# Reading an Antibody Interface on a TfoX/Sxy Family Protein

The target is a TfoX/Sxy family protein from Hyphomicrobiales, and the binder is an antibody Fv with one heavy and one light chain, each numbered sequentially.

Target sequence: MIEDPRFTAIADLFVDDSRVSHGTMMASYGLKVGGKIFAMLVGGRLVVKLPKPRVDALVAAGLAERFDPGHGRPMKEWASLIGDEPDWAGLAREAIAFVGASPVGRGLG

Starting design, and first baseline: VH: EVQLQQPGPVLVKPGPSVKISCKASGFTYNFDEIHWVKQSHGKSLEWIGLVFTLNGNTYYNQQFKGKATLTVDTSSSTAYMDLNSLTSEDSAVYYCTRELILTQDDPVWGTGTTVTVSS VL: QIVLTQSPALMAASPGEKVTITCSVSSSVKGADFHWYQQKSETSPKPWIYGTSNLASGVPVRFSGSGSGTSYSLTISSMEAEDAATYYCQQEYKSLRTFGGGTKLEIK

Folding the sequences together gives this model.
């Protein structure tokens, strides 16, 4: 299994956070808080769950695309980061704050 | 809504293989994990492994490597588990479960398939 | 492999009684990776408590979970007849899932 060192660095931010579990899905690397994914590596890009206005801002700045899990319907609250400019660590911290504050229940993208 | 339909009980002889299906009515999402679990009579649950529906990649419990093969056919929304070299120790109820990656829904469990291996 | 040991294997409780079921883990795991399932006779297991203390959908508030590291518990504050079932603990720390042997809870 080939590891991505940039995502390993993101996972390491949370190694001592007892709320955070490291997903073990094949070819994907996900971090969960309260059973909910807030960050994952898909196709070499960090994908983070953020409030819709924040995703909109990142897309408008050319720093992200809305994440599409393969159904042709991009998700409103998931950003797939583009290139080297986005601050992966900062955005992962925004994502855990957003997801970790959500009540137990369904997340809609 | 997602429901995982598995076949009813099967009776098989020792030695050959059996292939168990797990069909999902809402399985058009390609960002899911399908896990398989064995429950022997009078024994606990044992995790067999998973298949990732996006690309067909698998992870296995080491105890089931070589025993079980997990696949998925996304065009038919069906996951499969193939058990080879059957012995009486393979007699159990086998469940599939679907875990959604992008939502916080609880895992969905299949109806279960009882496999009885007898000579 | 991480071994989960549930205690007791079998117990009975009267309606209204407080029930506690325990699960010991052979090495420390994160609470986020620790879960409970309920299984009734001839049905598939149901998610019950996830991440140590979070109730799955539809689980009555009389259920609670607690613990950390190597010691976890499921508690029913006031037993009801519908709570008679087998309860399994499960962990998924660092990719490998293992289950406890189950606790069969009967109504007196």
């Amino acid at each position: 299994m080939i590891e991505d060192p940039r995502f390993t660095a993101i996972a390491d931010l949370f190694v001592d956070d007892s709320r955070v579990s490291h997903g073990t899905m094949m070819a994907s690397y996900g971090l969960k808080v309260g059973g909910k994914i807030f960050a994952m590596l898909v196709g070499g890009r960090l994908v983070v769950k953020l409030p819709k206005p924040r995703v909109d801002a990142l897309v408008a700045a050319g720093l992200a695309e809305r994440f599409d899990p393969g159904h042709g319907r991009p998700m409103k609250e998931w950003a797939s980061l583009i290139g080297d400019e986005p601050d992966w660590a900062g955005l992962a911290r925004e994502a855990i704050a957003f997801v970790g504050a959500s009540p137990v229940g369904r997340g809609l993208g | 809504e997602v429901q995982l339909q598995q076949p009813g009980p099967v009776l098989v002889k020792p030695g050959p293989s059996v292939k168990i299906s797990c069909k999902a009515s809402g399985f058009t999402y390609n960002f899911d994990e399908i896990h398989w679990v064995k429950q022997s009579h009078g024994k606990s649950l044992e995790w067999i492994g998973l298949v990732f529906t996006l690309n067909g990649n698998t992870y296995y419990n080491q105890q089931f490597k070589g025993k079980a093969t997990l696949t998925v056919d996304t065009s038919s929304s069906t996951a499969y588990m193939d058990l080879n070299s059957l012995t009486s120790e393979d007699s159990a109820v086998y469940y599939c479960t679907r875990e959604l990656i992008l939502t916080q829904d609880d895992p969905v469990w299949g109806t279960g398939t009882t496999v009885t291996v007898s000579s | 492999q991480i071994v989960l040991t549930q205690s007791p294997a079998l117990m009975a409780a009267s309606p209204g009684e407080k029930v506690t079921i325990t699960c010991s883990v052979s090495s420390s795991v994160k609470g986020a990776d620790f879960h409970w399932y309920q299984q009734k006779s001839e049905t598939s297991p149901k998610p019950w408590i996830y991440g140590t203390s979070n109730l799955a959908s539809g689980v009555p508030v009389r259920f609670s979970g607690s613990g950390s590291g190597t010691s976890y518990s499921l508690t029913i504050s006031s037993m009801e007849a519908e709570d008679a079932a087998t309860y399994y603990c499960q962990q998924e720390y660092k990719s490998l899932r293992t289950f406890g042997g189950g606790t069969k809870l009967e109504i007196k």

Nothing here has been measured in a lab: the structures are computed, and each effect is called from how a structure prediction model scores the interface.

## CDR-H3, CDR-L1 and CDR-H2

The first design changes L to N at heavy position 102, in CDR-H3. This substitution is expected to weaken the complex with the target, so the baseline stays. L102 packs against the target's F67, P69, M75 and W78, while N102 has no confidently modelled position. A likely reason is that a polar amide suits this greasy patch poorly.

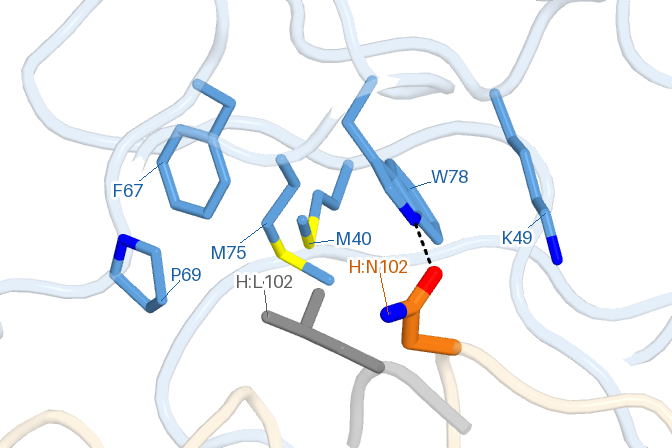
Heavy L102N, with the old side chain in gray, the new one in orange and target residues including F67, P69, M75 and W78 in blue. These views use one predicted model apiece and draw its polar contacts as dashes; the text goes by what most predictions agree on, which may be fewer bonds.

The next design changes K to Y at light position 30, in CDR-L1. In this variant the predicted bond with the target is weaker than in the baseline, which is kept. The K30 side chain hydrogen-bonds to the backbone of the target's V15, D17 and V20. Y30 cannot be placed with confidence, perhaps because a rigid ring replaces a long, flexible, charged chain.

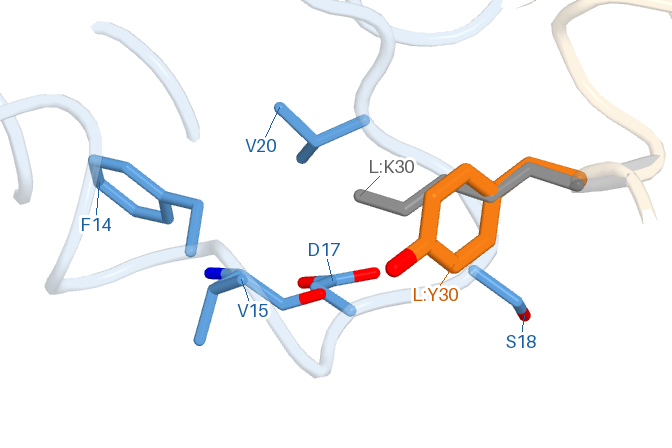
Light K30Y laid onto the earlier design's pose, near target F14, V15, D17, S18 and V20.

Now F becomes Y at heavy position 52, in CDR-H2. The variant is predicted to bind less strongly, and the baseline is unchanged. F52 has no steady contact with the target and Y52 has no reliable modelled position, so the contacts do not explain the result.

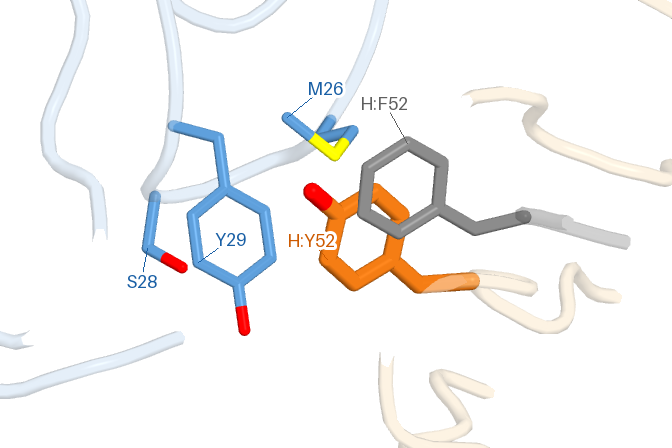
Heavy F52Y, with target M26, S28 and Y29.

## CDR-H1 and the light-chain loops

This design makes three substitutions: N to D at heavy position 30 and F to R at heavy position 31, both in CDR-H1, and N to Y at light position 54, in CDR-L2. Following them, the binder is predicted to bind the target more strongly, and it becomes the new baseline. D30 makes only slight contact with the target's H71, where N30 had a backbone hydrogen bond. R31 gives up M40, F67 and P69 for V42, and Y54 now packs on G34. Elsewhere, heavy E99 gains a salt bridge with the target's K32, and the heavy Q104 side chain a hydrogen bond to the backbone of I37. Opposite charges plausibly help at E99, but no single substitution can be credited.

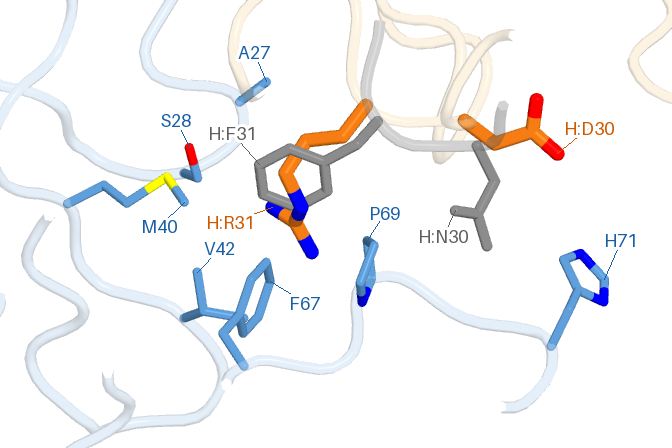
Heavy N30D and F31R, with target residues including M40, V42, F67, P69 and H71.

Three light-chain positions change next: A to L at 32 in CDR-L1, Y to L at 50 in the framework, and S to A at 95 in CDR-L3. Together they are expected to weaken binding greatly, and the baseline remains. There, A32 shares a backbone hydrogen bond with the target's S18 and packs on R19, V20 and S21. Y50 lies only loosely near G34 and K36, and S95 packs on T24. None of the replacements is confidently placed, so the loss cannot be assigned to one of them.

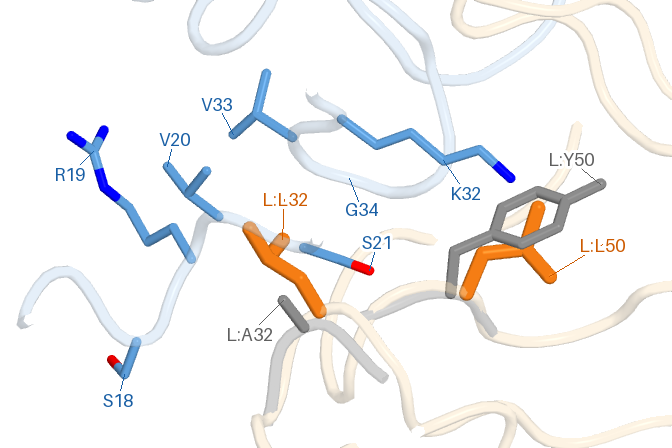
Light A32L and Y50L laid onto the earlier design's pose, with target residues including S18, R19, V20 and G34.

The following design combines Y to V at heavy position 29 in CDR-H1 with F to N at 52 and Y to S at 59, both in CDR-H2. Grafting these onto the baseline is predicted to loosen its grip on the target severely, so they are dropped. Y29 packs on the target's P69 and M75, whereas V29 has no steady contact, perhaps because it is too small. Position 52 still meets A27, and position 59 makes only slight contact before and after. The E99 salt bridge with K32 also disappears. The three effects cannot be separated.

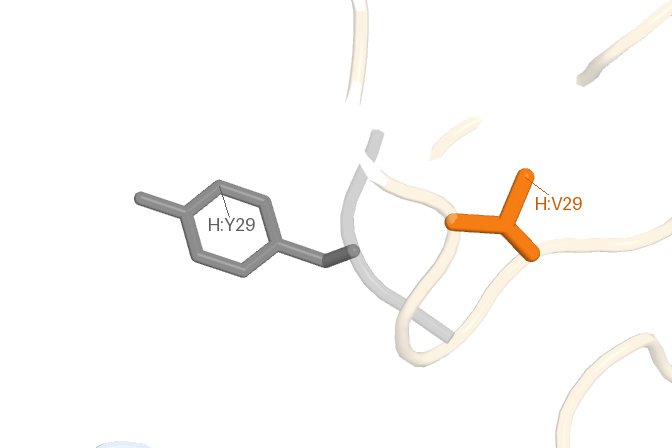
Heavy Y29V, with the old binder laid onto the new pose and no target residue close enough to be drawn.

Light position 30 returns, this time with K to F. The substitution is expected to weaken the complex with the target by a wide margin, and the baseline holds. K30's side chain bonds to the backbone of the target's D17 and V20, and it packs on S18. F30 has no trustworthy position. Phenylalanine cannot make side-chain hydrogen bonds, which probably matters here.

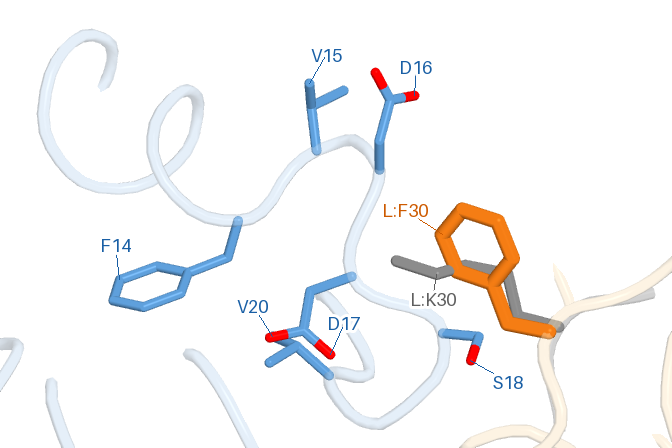
Light K30F, with target residues including D17, S18 and V20.

## The heavy-chain loops and CDR-L2

Here R becomes Y at heavy position 31 and F becomes I at heavy position 52. In this variant the predicted bond with the target is weaker than in the baseline, which stays. Y31 leaves the target's V42 for M25 and S28, while I52 touches M25 and A27 only lightly. Y29 loses P69 and M75, and E99 loses its salt bridge with K32. Those losses may explain the result, though not which substitution causes them.

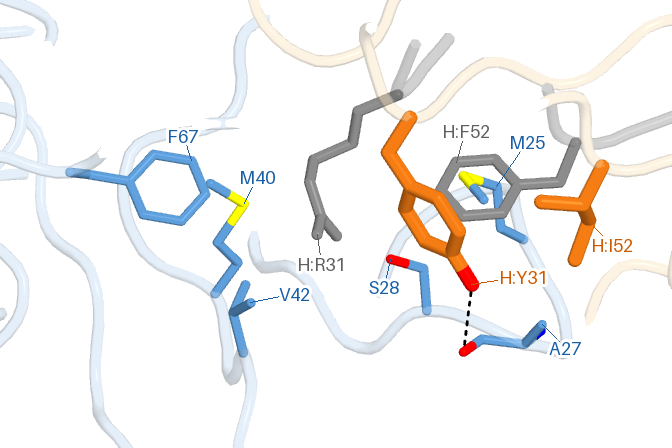
Heavy R31Y and F52I, with target residues including M25, A27, S28 and V42.

The next pair is E to Y at heavy position 33, in CDR-H1, and L to Y at light position 55, in CDR-L2. The variant is predicted to bind more strongly and becomes the new baseline. E33 had only slight contact with the target's T24 and M25, while Y33 packs on A27 and S28. Y55 exchanges a faint touch on V104 for packing on R106, and light Y50 now packs on G34 and G35. Larger aromatic surfaces may help, but the two substitutions arrive together.

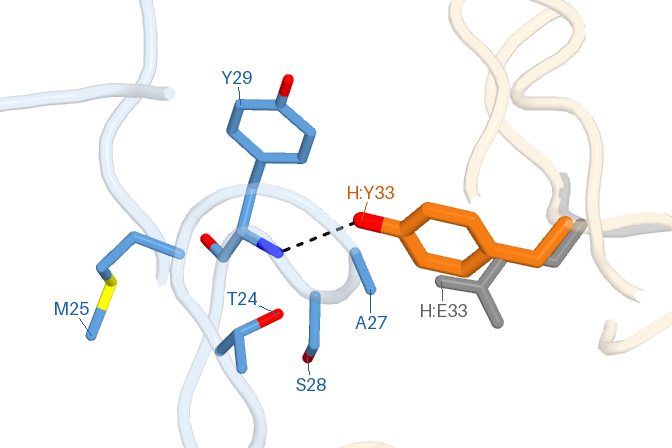
Heavy E33Y, with target T24, M25, A27, S28 and Y29.

In CDR-H3, D becomes I at heavy position 106. Following this substitution, the binder is predicted to bind the target far more weakly, and the baseline is retained. D106 forms a salt bridge with the target's K36, and I106 makes no steady contact. Losing a negative charge opposite a lysine is the likely reason, although heavy Y29, R31 and L102 also lose some packing.

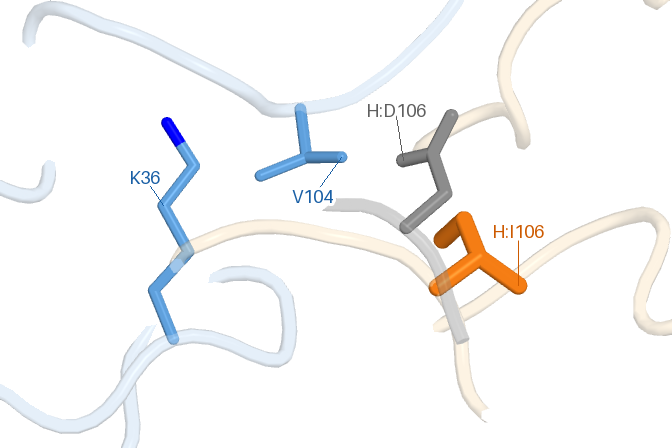
Heavy D106I, with target K36 and V104.

Heavy position 31 is tested alone, with R to L. The substitution is expected to leave binding about as it is, and the baseline keeps R31. Either side chain packs on the target's V42 and F67, and L31 adds M40. The charge therefore seems dispensable here, perhaps because both side chains offer enough nonpolar surface.

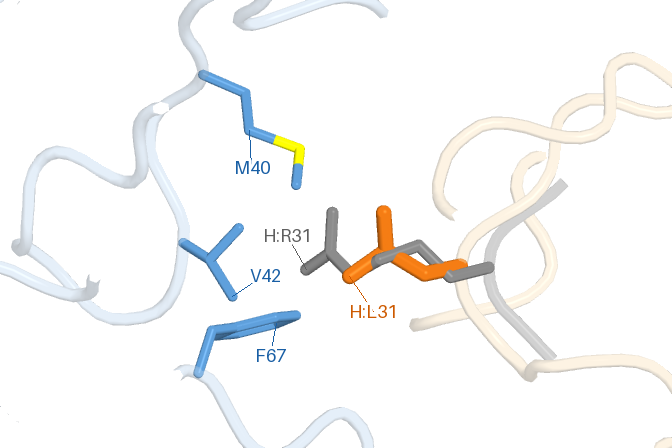
Heavy R31L, with target M40, V42 and F67.

## CDR-H3 and CDR-L3

This design changes Q to E at heavy position 104, D to E at heavy position 106, and E to T at light position 92, in CDR-L3. Grafting all three onto the baseline is predicted to loosen its grip drastically, so none is carried forward. Q104 uses its backbone to bond with the target's K36 and its side chain to bond with the backbone of I37, and it also packs on K36 and K49. D106 pairs with K36, while E92 makes little contact. All three new residues lack confident positions. Glutamate keeps the charge at 106, so charge alone does not explain this result.

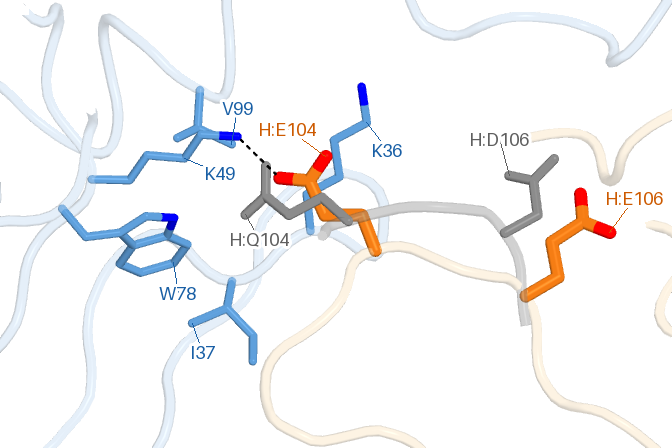
Heavy Q104E and D106E, with target K36, I37, K49, W78 and V99.

Three more light-chain positions change: Y to Q at 50, Y to I at 54 and S to L at 95. Together they are expected to weaken the complex with the target greatly, and the baseline stays. Y50 packs on the target's G34 and G35, Y54 on V33 and G34, and S95 on T24. The replacements have no dependable modelled contacts. Loss of two aromatic rings may contribute, but the trio hides each share.

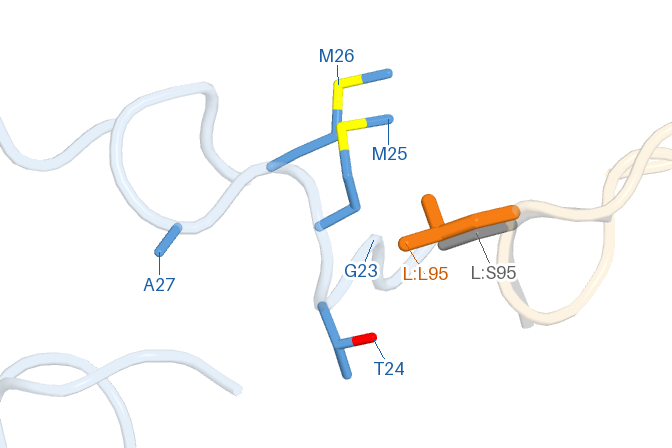
Light S95L, with target G23, T24, M25, M26 and A27.

At light position 95 alone, S becomes Y. In this variant the predicted bond with the target is stronger than in the baseline, and the design takes over that role. S95 packs only on the target's T24. Y95 packs on H22, T24, M25 and M26, and its backbone hydrogen-bonds to H22. Heavy Y33 shifts from A27 and S28 to T24 and M25, and heavy E99 gains a hydrogen bond to T24. The larger aromatic surface probably accounts for much of the gain.

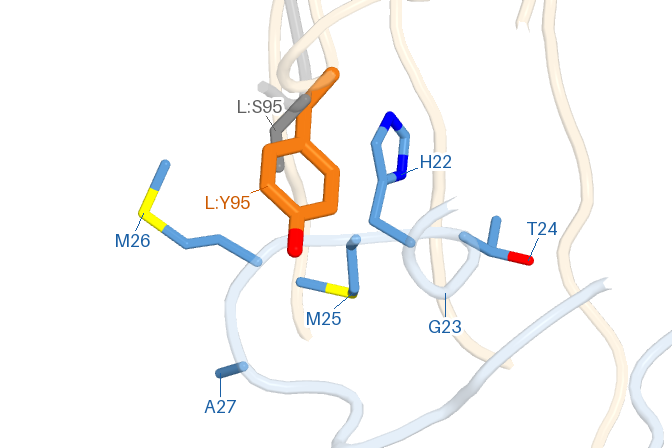
Light S95Y, with target residues including H22, T24, M25 and M26.

## Across both chains

Two heavy-chain substitutions come next: F to Y at position 27, in CDR-H1, and L to W at position 50, in CDR-H2. The variant is expected to bind less strongly, and the baseline remains. Y27 only grazes the target's R73, on which F27 packs. W50 trades M25 for T24 and A27, while Q104 loses W78 and V99. Some contacts are gained elsewhere, so the balance is not clearly explained.

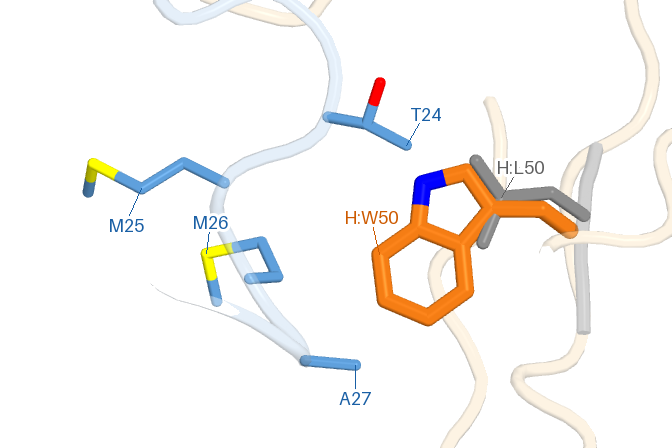
Heavy L50W, with target T24, M25, M26 and A27.

The next design combines E to S at heavy position 99, Q to W at heavy position 104 and Y to G at light position 54. Following these substitutions, the binder is predicted to bind the target much more weakly, and the baseline is kept. E99 bonds with the target's T24 and pairs with K32. Q104 bonds with K36 and I37, and Y54 packs on V33, G34 and G100. None of the new residues has a confident position. Losing E99's charge opposite K32 may hurt, but the trio cannot be untangled.

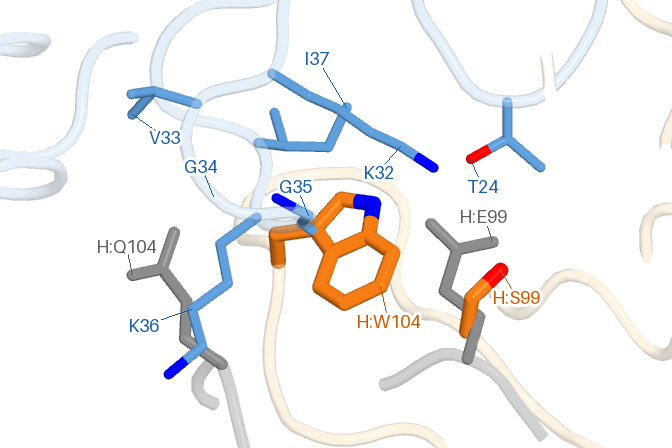
Heavy E99S and Q104W laid onto the earlier design's pose, with target residues including T24, K32, K36 and I37.

In CDR-L1, D becomes T at light position 33. The substitution is expected to weaken binding severely, so D33 stays. D33 touches the target's S21 and H22 only lightly, and T33 actually packs on S21. Farther away, heavy E99 loses T24 and heavy Y33 loses M25. The local contacts do not explain so large an effect.

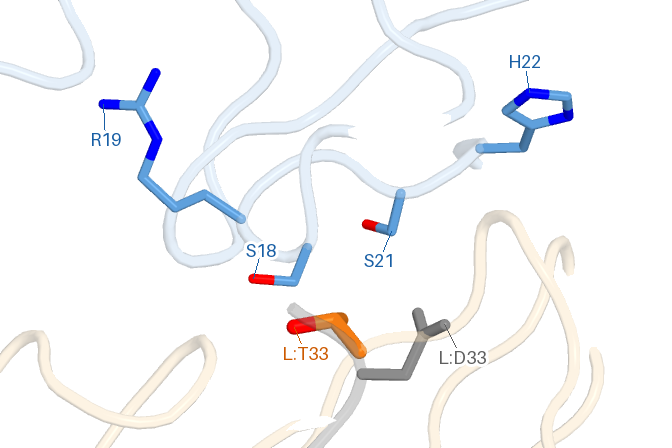
Light D33T, with target S18, R19, S21 and H22.

Another design changes Y to E at heavy position 33, Q to N at heavy position 104 and K to R at light position 94, in CDR-L3. Grafting them onto the baseline is predicted to loosen its grip on the target badly, and they are not kept. E33 swaps the target's T24 and M25 for A27. N104 loses the bonds to K36 and I37, perhaps because its side chain is shorter. R94 loses the backbone bond to H22. Their separate effects remain unknown.

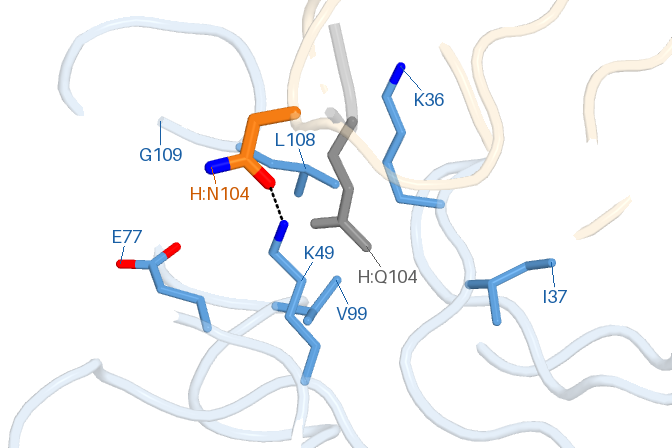
Heavy Q104N, with target residues including K36, I37, K49 and V99.

## The complete complex

The overall best is the design that gains Y95 in the light chain. It also carries heavy D30, R31 and Y33 and light Y54 and Y55, and it is predicted to bind far better than the start.

Final design: VH: EVQLQQPGPVLVKPGPSVKISCKASGFTYDRDYIHWVKQSHGKSLEWIGLVFTLNGNTYYNQQFKGKATLTVDTSSSTAYMDLNSLTSEDSAVYYCTRELILTQDDPVWGTGTTVTVSS VL: QIVLTQSPALMAASPGEKVTITCSVSSSVKGADFHWYQQKSETSPKPWIYGTSYYASGVPVRFSGSGSGTSYSLTISSMEAEDAATYYCQQEYKYLRTFGGGTKLEIK

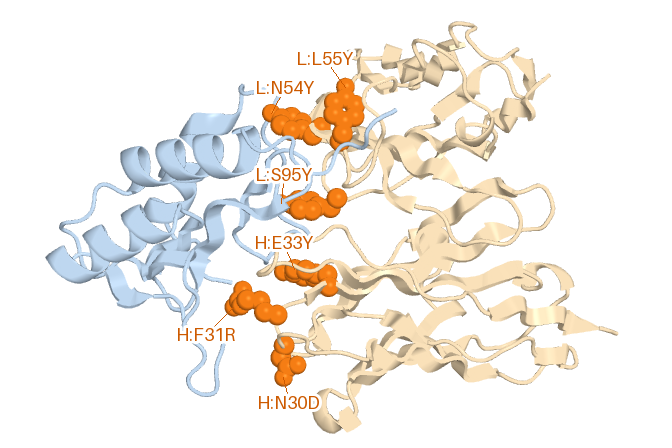
The whole final complex, with the target in pale blue, the binder in pale orange and side chains that differ from the start as orange spheres.

## What this target wants from a binder

The predictions favor a CDR-H3 that joins greasy packing to polar anchoring. Heavy L102 belongs against the target's F67, P69 and W78, where asparagine does worse. Heavy D106 should stay: isoleucine alone is costly, and even glutamate appears in a losing combination. Q104 and E99 also look worth keeping, though they were changed only alongside other residues.

In CDR-L1, position 30 wants lysine, whose side chain reaches the target's backbone around D17 and V20; both aromatic replacements fare worse. D33 is best left alone, even though its contacts do not show why.

Light position 95 offers the clearest gain: a tyrosine covering H22, T24, M25 and M26 is favored over serine. Tyrosines at heavy 33 and light 54 and 55 belong to improved designs, but their individual value is unproven. Heavy position 31 accepts arginine or leucine about equally.

Avoid polar replacements in the greasy patch, loss of the acid facing K36, and aromatic rings at light position 30. Heavy F52 is also better kept: tyrosine alone does worse there, for reasons the contacts leave open.